The starting design is a 94-residue helical minibinder directed at an anti-sigma factor antagonist from Nocardiaceae.

Target sequence: MSDSDAVSGGATPFGSQGFEIAVAWNGRIVVLSVFGSLDMVSAPQLSESILNALANKPAAIIVDLTGVEFLASAGMTVLVAANEQAKESVPFGVVADGPAIGRPMKMVGLDKELTMYSTVDAALAAMSAA

Starting design: SEPLSEEEERELERLLARFIEAYIRYEESGDEEALAEIERLAFEIEERFPGKERAIYRRLREAARRRGVDPELVVFFFMDAILKVELERRLARR

All structures and binding changes here come from a computational model judging predicted interfaces, not from measurement.

The binder rests on the target through its third and fourth helices. Helix 3 covers a patch of target loops: its Glu53, Arg54 and Tyr57 gather around the target's Phe70 and make hydrogen bonds nearby. Helix 4 lays Phe76, Met79, Ile82, Leu83, Leu87 and Arg90 along a helical, largely nonpolar target surface that includes Met76, Val80, Met107 and Val108.

## Candidate 1: R54F and Y57H

Swapping R54F and Y57H into helix 3 gives a much poorer predicted binder. Arg54 normally hydrogen-bonds to target Ser37 and forms a salt bridge with target Glu69, while Tyr57 bonds to the backbone of target Ser73. Phenylalanine cannot make such bonds, and histidine has a shorter reach than tyrosine. Either loss may explain why the model finds no reliable placement. The start remains the working design.

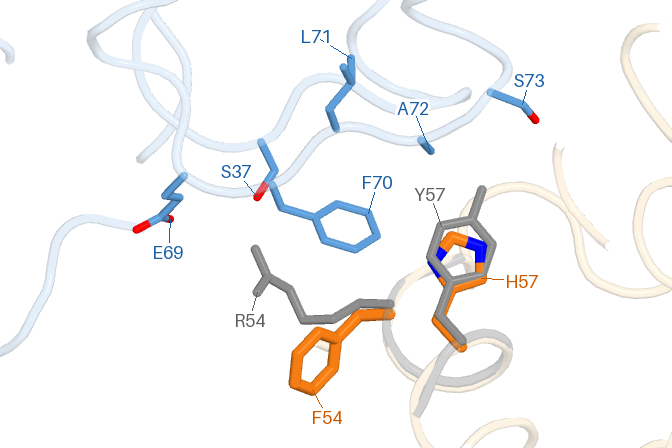
R54F and Y57H are overlaid on the earlier pose, with old side chains gray, new ones orange, and target residues, including Ser37, Glu69, Phe70 and Ser73, blue. Dashes in these pictures mark polar contacts in a single prediction; the discussion ignores those that don't recur across predictions.

## Candidate 2: L83K and R90L

Together, L83K and R90L in helix 4 are predicted to destabilize the complex greatly. Leu83 nestles against the target's Met76, Thr77 and Val108, and Arg90 leans on target Ala81. The variant's position is uncertain. Burying lysine's charge in a greasy patch is a plausible cost, though R90L may contribute.

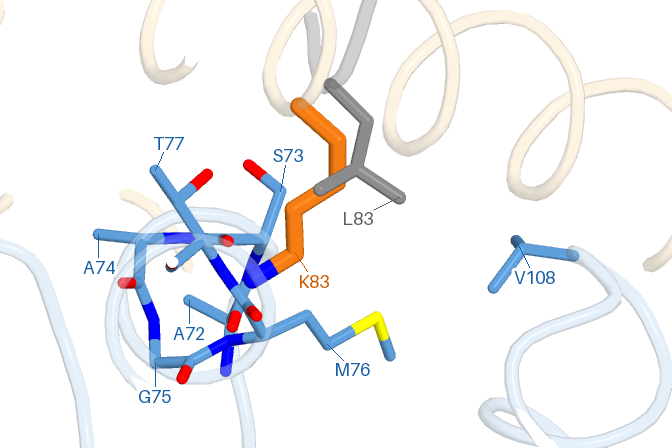
L83K is overlaid on the earlier pose beside target Met76, Thr77 and Val108.

## Candidate 3: E53R and I82E

With E53R and I82E, the design is far less likely to bind, by the model. Glu53 accepts a hydrogen bond from the backbone of target Met40, which arginine's side chain cannot do. I82E puts a charge where a nonpolar side chain meets target Ser73. No dependable arrangement emerges, and this pair cannot separate the two effects.

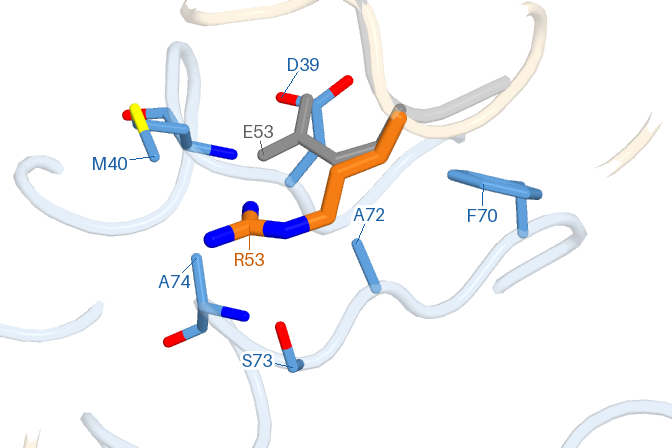
E53R is drawn on the earlier pose near target Asp39, Met40, Phe70 and Ala72.

## Candidate 4: Y57F and L83P

The pair Y57F and L83P makes a far poorer predicted binder, whose contacts cannot be assigned. Phenylalanine keeps the ring of Tyr57 but lacks the hydroxyl that bonds to target Ser73. Proline removes the leucine side chain and probably distorts helix 4, since it cannot donate a backbone hydrogen bond.

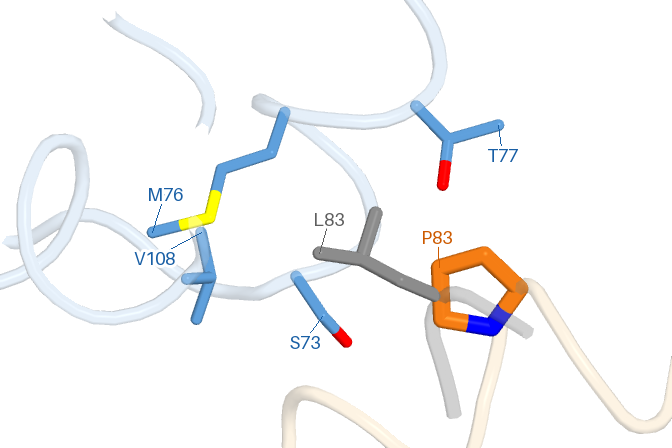
L83P is shown on the earlier pose with target Ser73, Met76, Thr77 and Val108.

## Candidate 5: D80G

D80G, alone in helix 4, is predicted to stabilize the complex. Aspartate and glycine both only graze target Val108, but their neighbours shift. Binder Phe76 trades target Val108 for Pro104, and binder Met79 picks up target Ala72. Removing a charged group beside a nonpolar surface may let the helix settle better. D80G joins the working design.

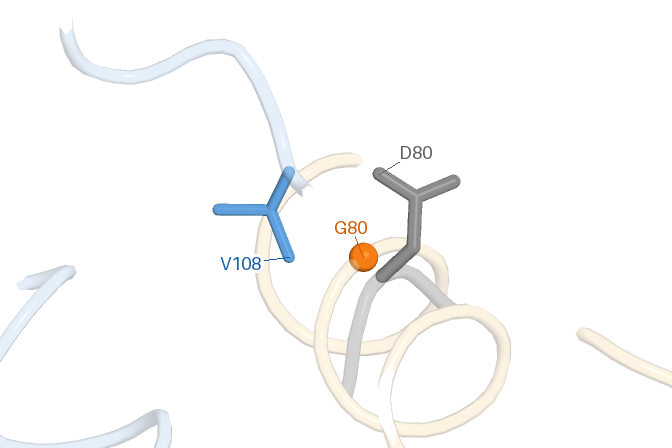
D80G is shown beside target Val108.

## Candidate 6: E53R and G80D

Combining E53R with G80D leaves the design much less likely to bind, by the model, with no clear seat on the target. G80D undoes the previous gain, while E53R again removes the acceptor for the backbone of target Met40. The working design keeps Glu53 and Gly80.

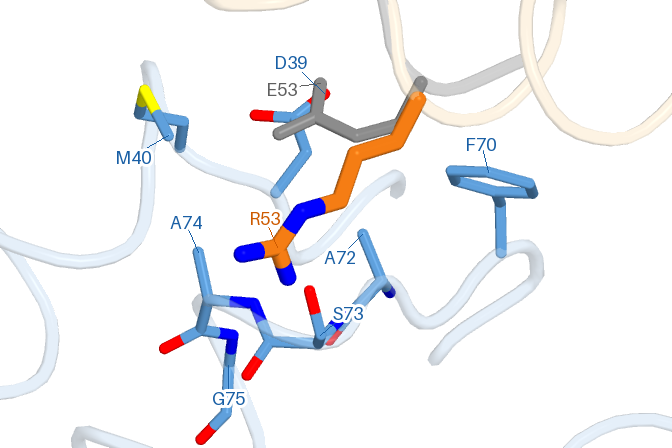
E53R is laid onto the earlier pose among target Asp39, Met40, Phe70 and Ala72.

## Candidate 7: E53A and R54A

A large predicted destabilization follows E53A and R54A. In the working design, Glu53 and Arg54 hydrogen-bond to the target's Met40 and Ser37, respectively, and both lie against its Phe70. Alanine offers no side-chain hydrogen bonds and little surface. The model cannot place this variant securely, suggesting that at least one of these residues anchors helix 3.

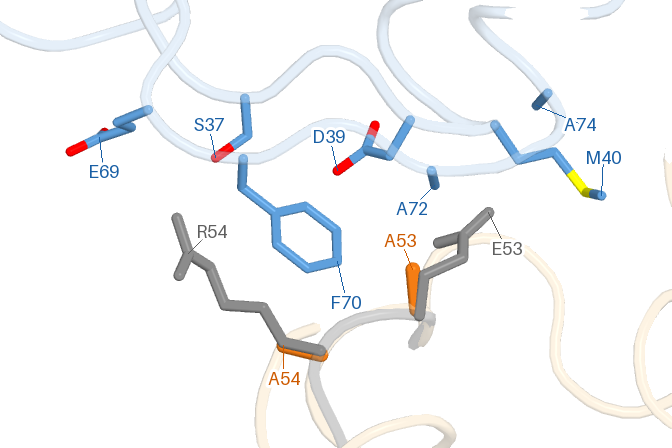
E53A and R54A appear on the earlier pose with target Ser37, Met40 and Phe70.

## Candidate 8: I56A and E86A

I56A in helix 3 and E86A in helix 4 yield a much better predicted binder. Position 56 has no lasting target contact before or after, and Ala86 only brushes target Thr77, against which Glu86 had rested. The gains lie elsewhere: binder Pro50 meets target Met40, and binder Met79 and Leu83 form backbone hydrogen bonds to target Ser73. Smaller side chains may allow a closer fit, but neither swap can be credited alone. Both are carried forward.

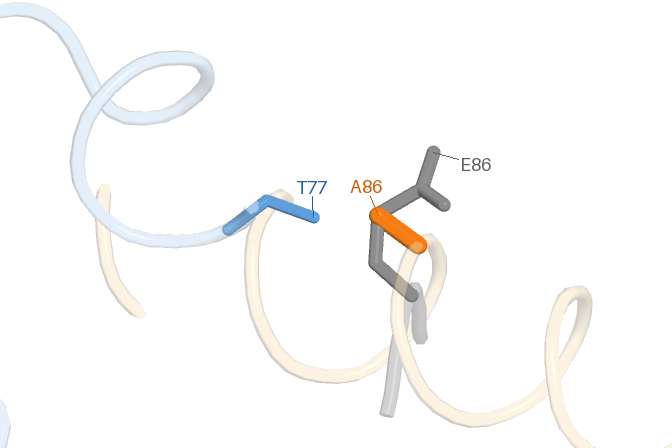
E86A is shown next to target Thr77.

## Candidate 9: E46I and M79V

E46I in helix 2 and M79V in helix 4 are predicted to destabilize the complex severely. Glu46 lies against target Met40, and Met79 spans the target's Ala72 and Met76. The new contacts are uncertain. Valine is shorter than methionine and less suited to a helix, so it may leave a gap, although E46I could also be responsible.

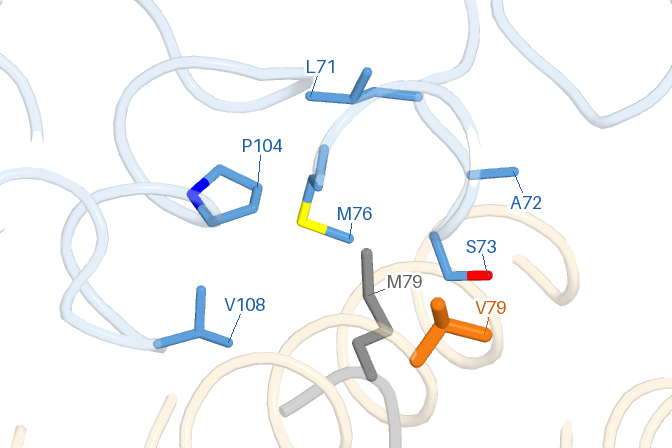
M79V is shown with target Ala72, Ser73, Met76, Pro104 and Val108.

## Candidate 10: L83N and A86M

By the model, L83N with A86M is far less likely to bind, and no convincing placement appears. Leu83 now sits against the target's Met76, Thr77 and Leu110, a mostly nonpolar site that probably suits asparagine badly. Methionine also restores bulk at position 86, which could crowd target Thr77.

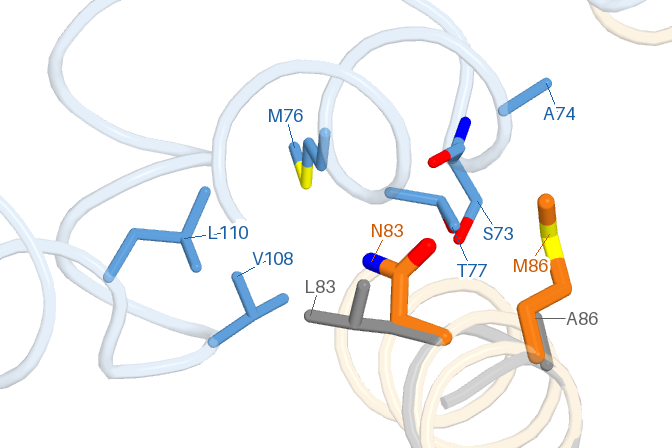
L83N and A86M are overlaid on the earlier pose near target Met76, Thr77 and Leu110.

## Candidate 11: P50Y and L83E

P50Y, in the loop before helix 3, and L83E produce a much poorer predicted binder. It docks differently: Tyr50 loses proline's contact with target Met40, and Glu83 leaves the leucine's site and only skims target Pro99. The cost of burying a carboxylate may drive the move, with the loop swap possibly adding to it.

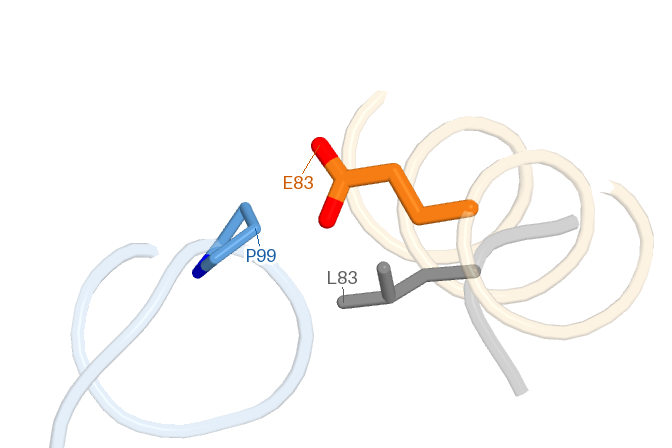
L83E is shown near target Pro99, with the old binder laid onto the new pose.

## Candidate 12: E53R

On its own, E53R is predicted to destabilize the complex strongly. Glu53 sits close to the like-charged target Asp39, so a positive residue looks attractive, yet the model finds no settled arrangement with arginine. Glutamate's hydrogen bond to the backbone of target Met40 and its fit against target Phe70 and Ala72 apparently outweigh the repulsion. This swap could by itself account for candidates 3 and 6.

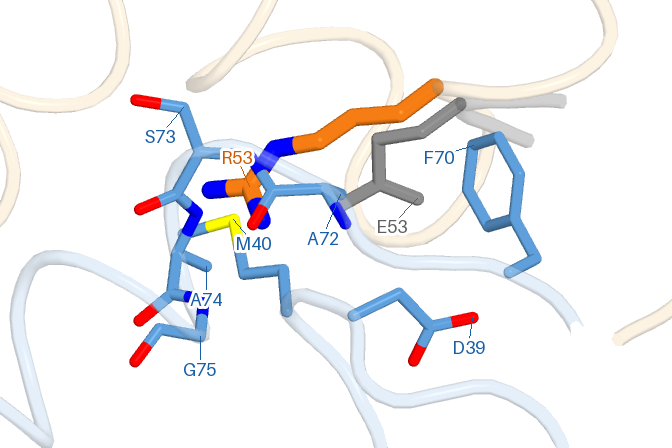
E53R is superimposed on the earlier pose beside target Asp39, Met40, Phe70 and Ala72.

## Candidate 13: P50V and I82L

The swaps P50V and I82L give a poorer predicted binder. Val50 still touches target Met40 and Leu82 still touches target Ser73, so the contacts do not explain the decline. Neither is kept.

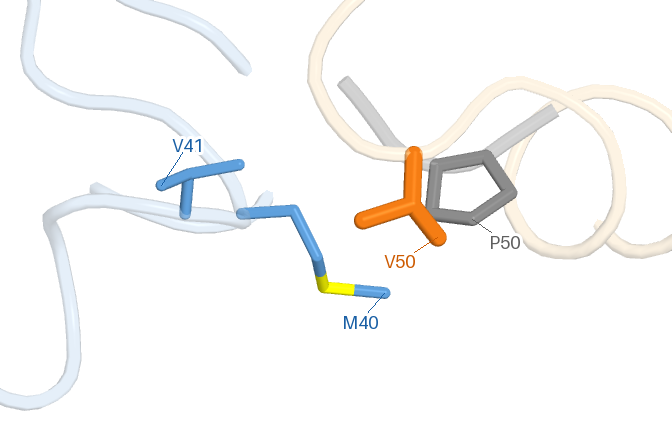
P50V is shown beside target Met40 and Val41.

## Candidate 14: I82A and L91R

With I82A and L91R in helix 4, the design is more likely to bind, by the model. Leu91 has no consistent partner, whereas Arg91 forms a salt bridge with target Glu84. Ala82 retains only a faint contact with target Ser73. That serine loses its bonds to the backbones of binder Met79 and Leu83 but gains one from binder Glu46, which leaves target Met40. Binder Leu87 also reaches target Thr77. The salt bridge is a plausible contributor, but the swaps are not tested apart, and both enter the working design.

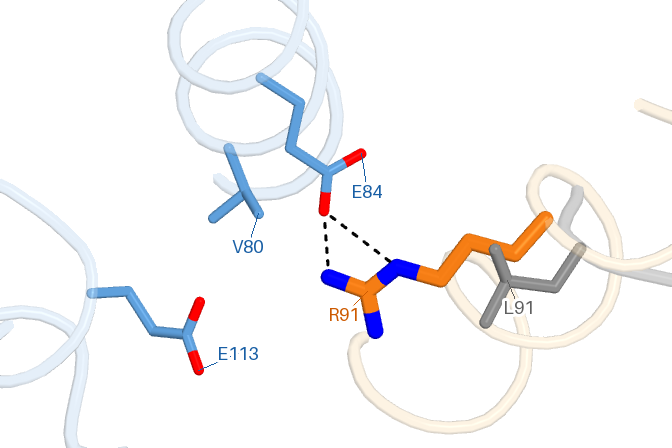
L91R is shown with target Val80, Glu84 and Glu113.

## Candidate 15: L83G

L83G alone is predicted to destabilize the complex. Leucine's packing against target Met76, Thr77 and Leu110 gives way to glancing contacts. Binder Tyr57 loses its hold on target Ala72 and Ser73, and binder Met79 also leaves that alanine. New contacts from binder Glu46 and Glu53 evidently do not compensate, suggesting that leucine's nonpolar bulk helps seat both helices.

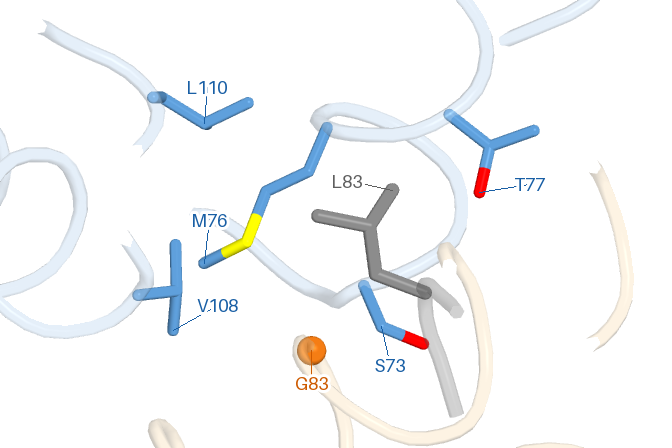
L83G is shown among target Ser73, Met76, Thr77, Val108 and Leu110.

## Candidate 16: G51F and L87H

A far poorer predicted binder results from G51F and L87H, with no trustworthy placement. Gly51, in a binder loop, lies just within reach of the target's Asp39, Met40 and Val41, where a phenyl ring may not fit. Leu87 covers target Thr77 and Val80, which probably suit polar histidine less well. Neither swap is kept.

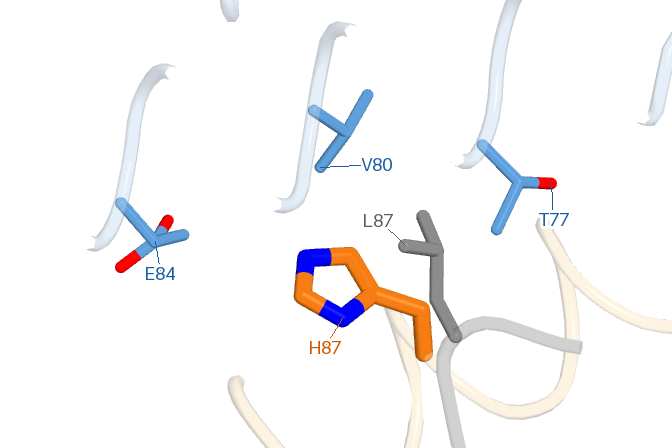
L87H is shown near target Thr77, Val80 and Glu84.

## What this target wants

The best design overall is candidate 14, which carries I56A, D80G, I82A, E86A and L91R. It is a much better predicted binder than the start, and its interface is modelled with confidence.

Final design: SEPLSEEEERELERLLARFIEAYIRYEESGDEEALAEIERLAFEIEERFPGKERAAYRRLREAARRRGVDPELVVFFFMGAALKVALERRRARR

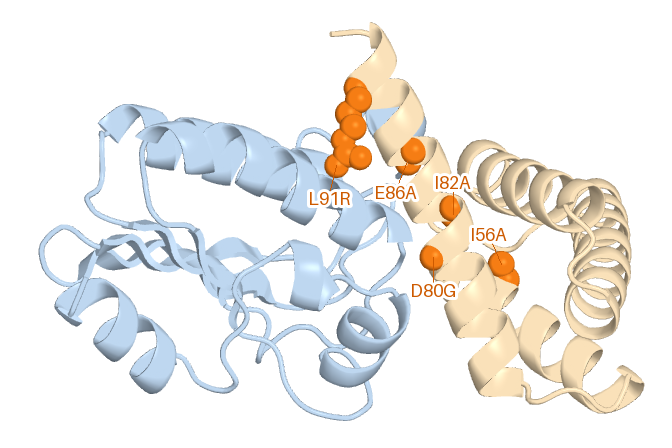
The whole final complex is shown with the target pale blue, the binder pale orange, and side chains that differ from the start as orange spheres.

Against the target's loops, the predictions favor side chains that combine hydrogen bonding with packing around target Phe70. Binder Glu53, bonded to the backbone of target Met40, has the clearest support. Binder Arg54 and Tyr57, bonded to target Ser37 and Ser73, also seem worth keeping, as do Glu46 and the compact Pro50 and Gly51, though all are tested only in paired swaps.

Along helix 4, the predictions favor a nonpolar ridge of Phe76, Met79, Leu83 and Leu87, with Leu83 filling the site by target Met76, Thr77 and Leu110. They favor glycine over aspartate at binder position 80 and, on paired evidence, alanines at 56, 82 and 86 and an arginine at 91 facing target Glu84.

They argue against charged, polar, very small or helix-breaking residues at binder position 83, and against replacing Glu53 with arginine merely because the target's Asp39 is nearby.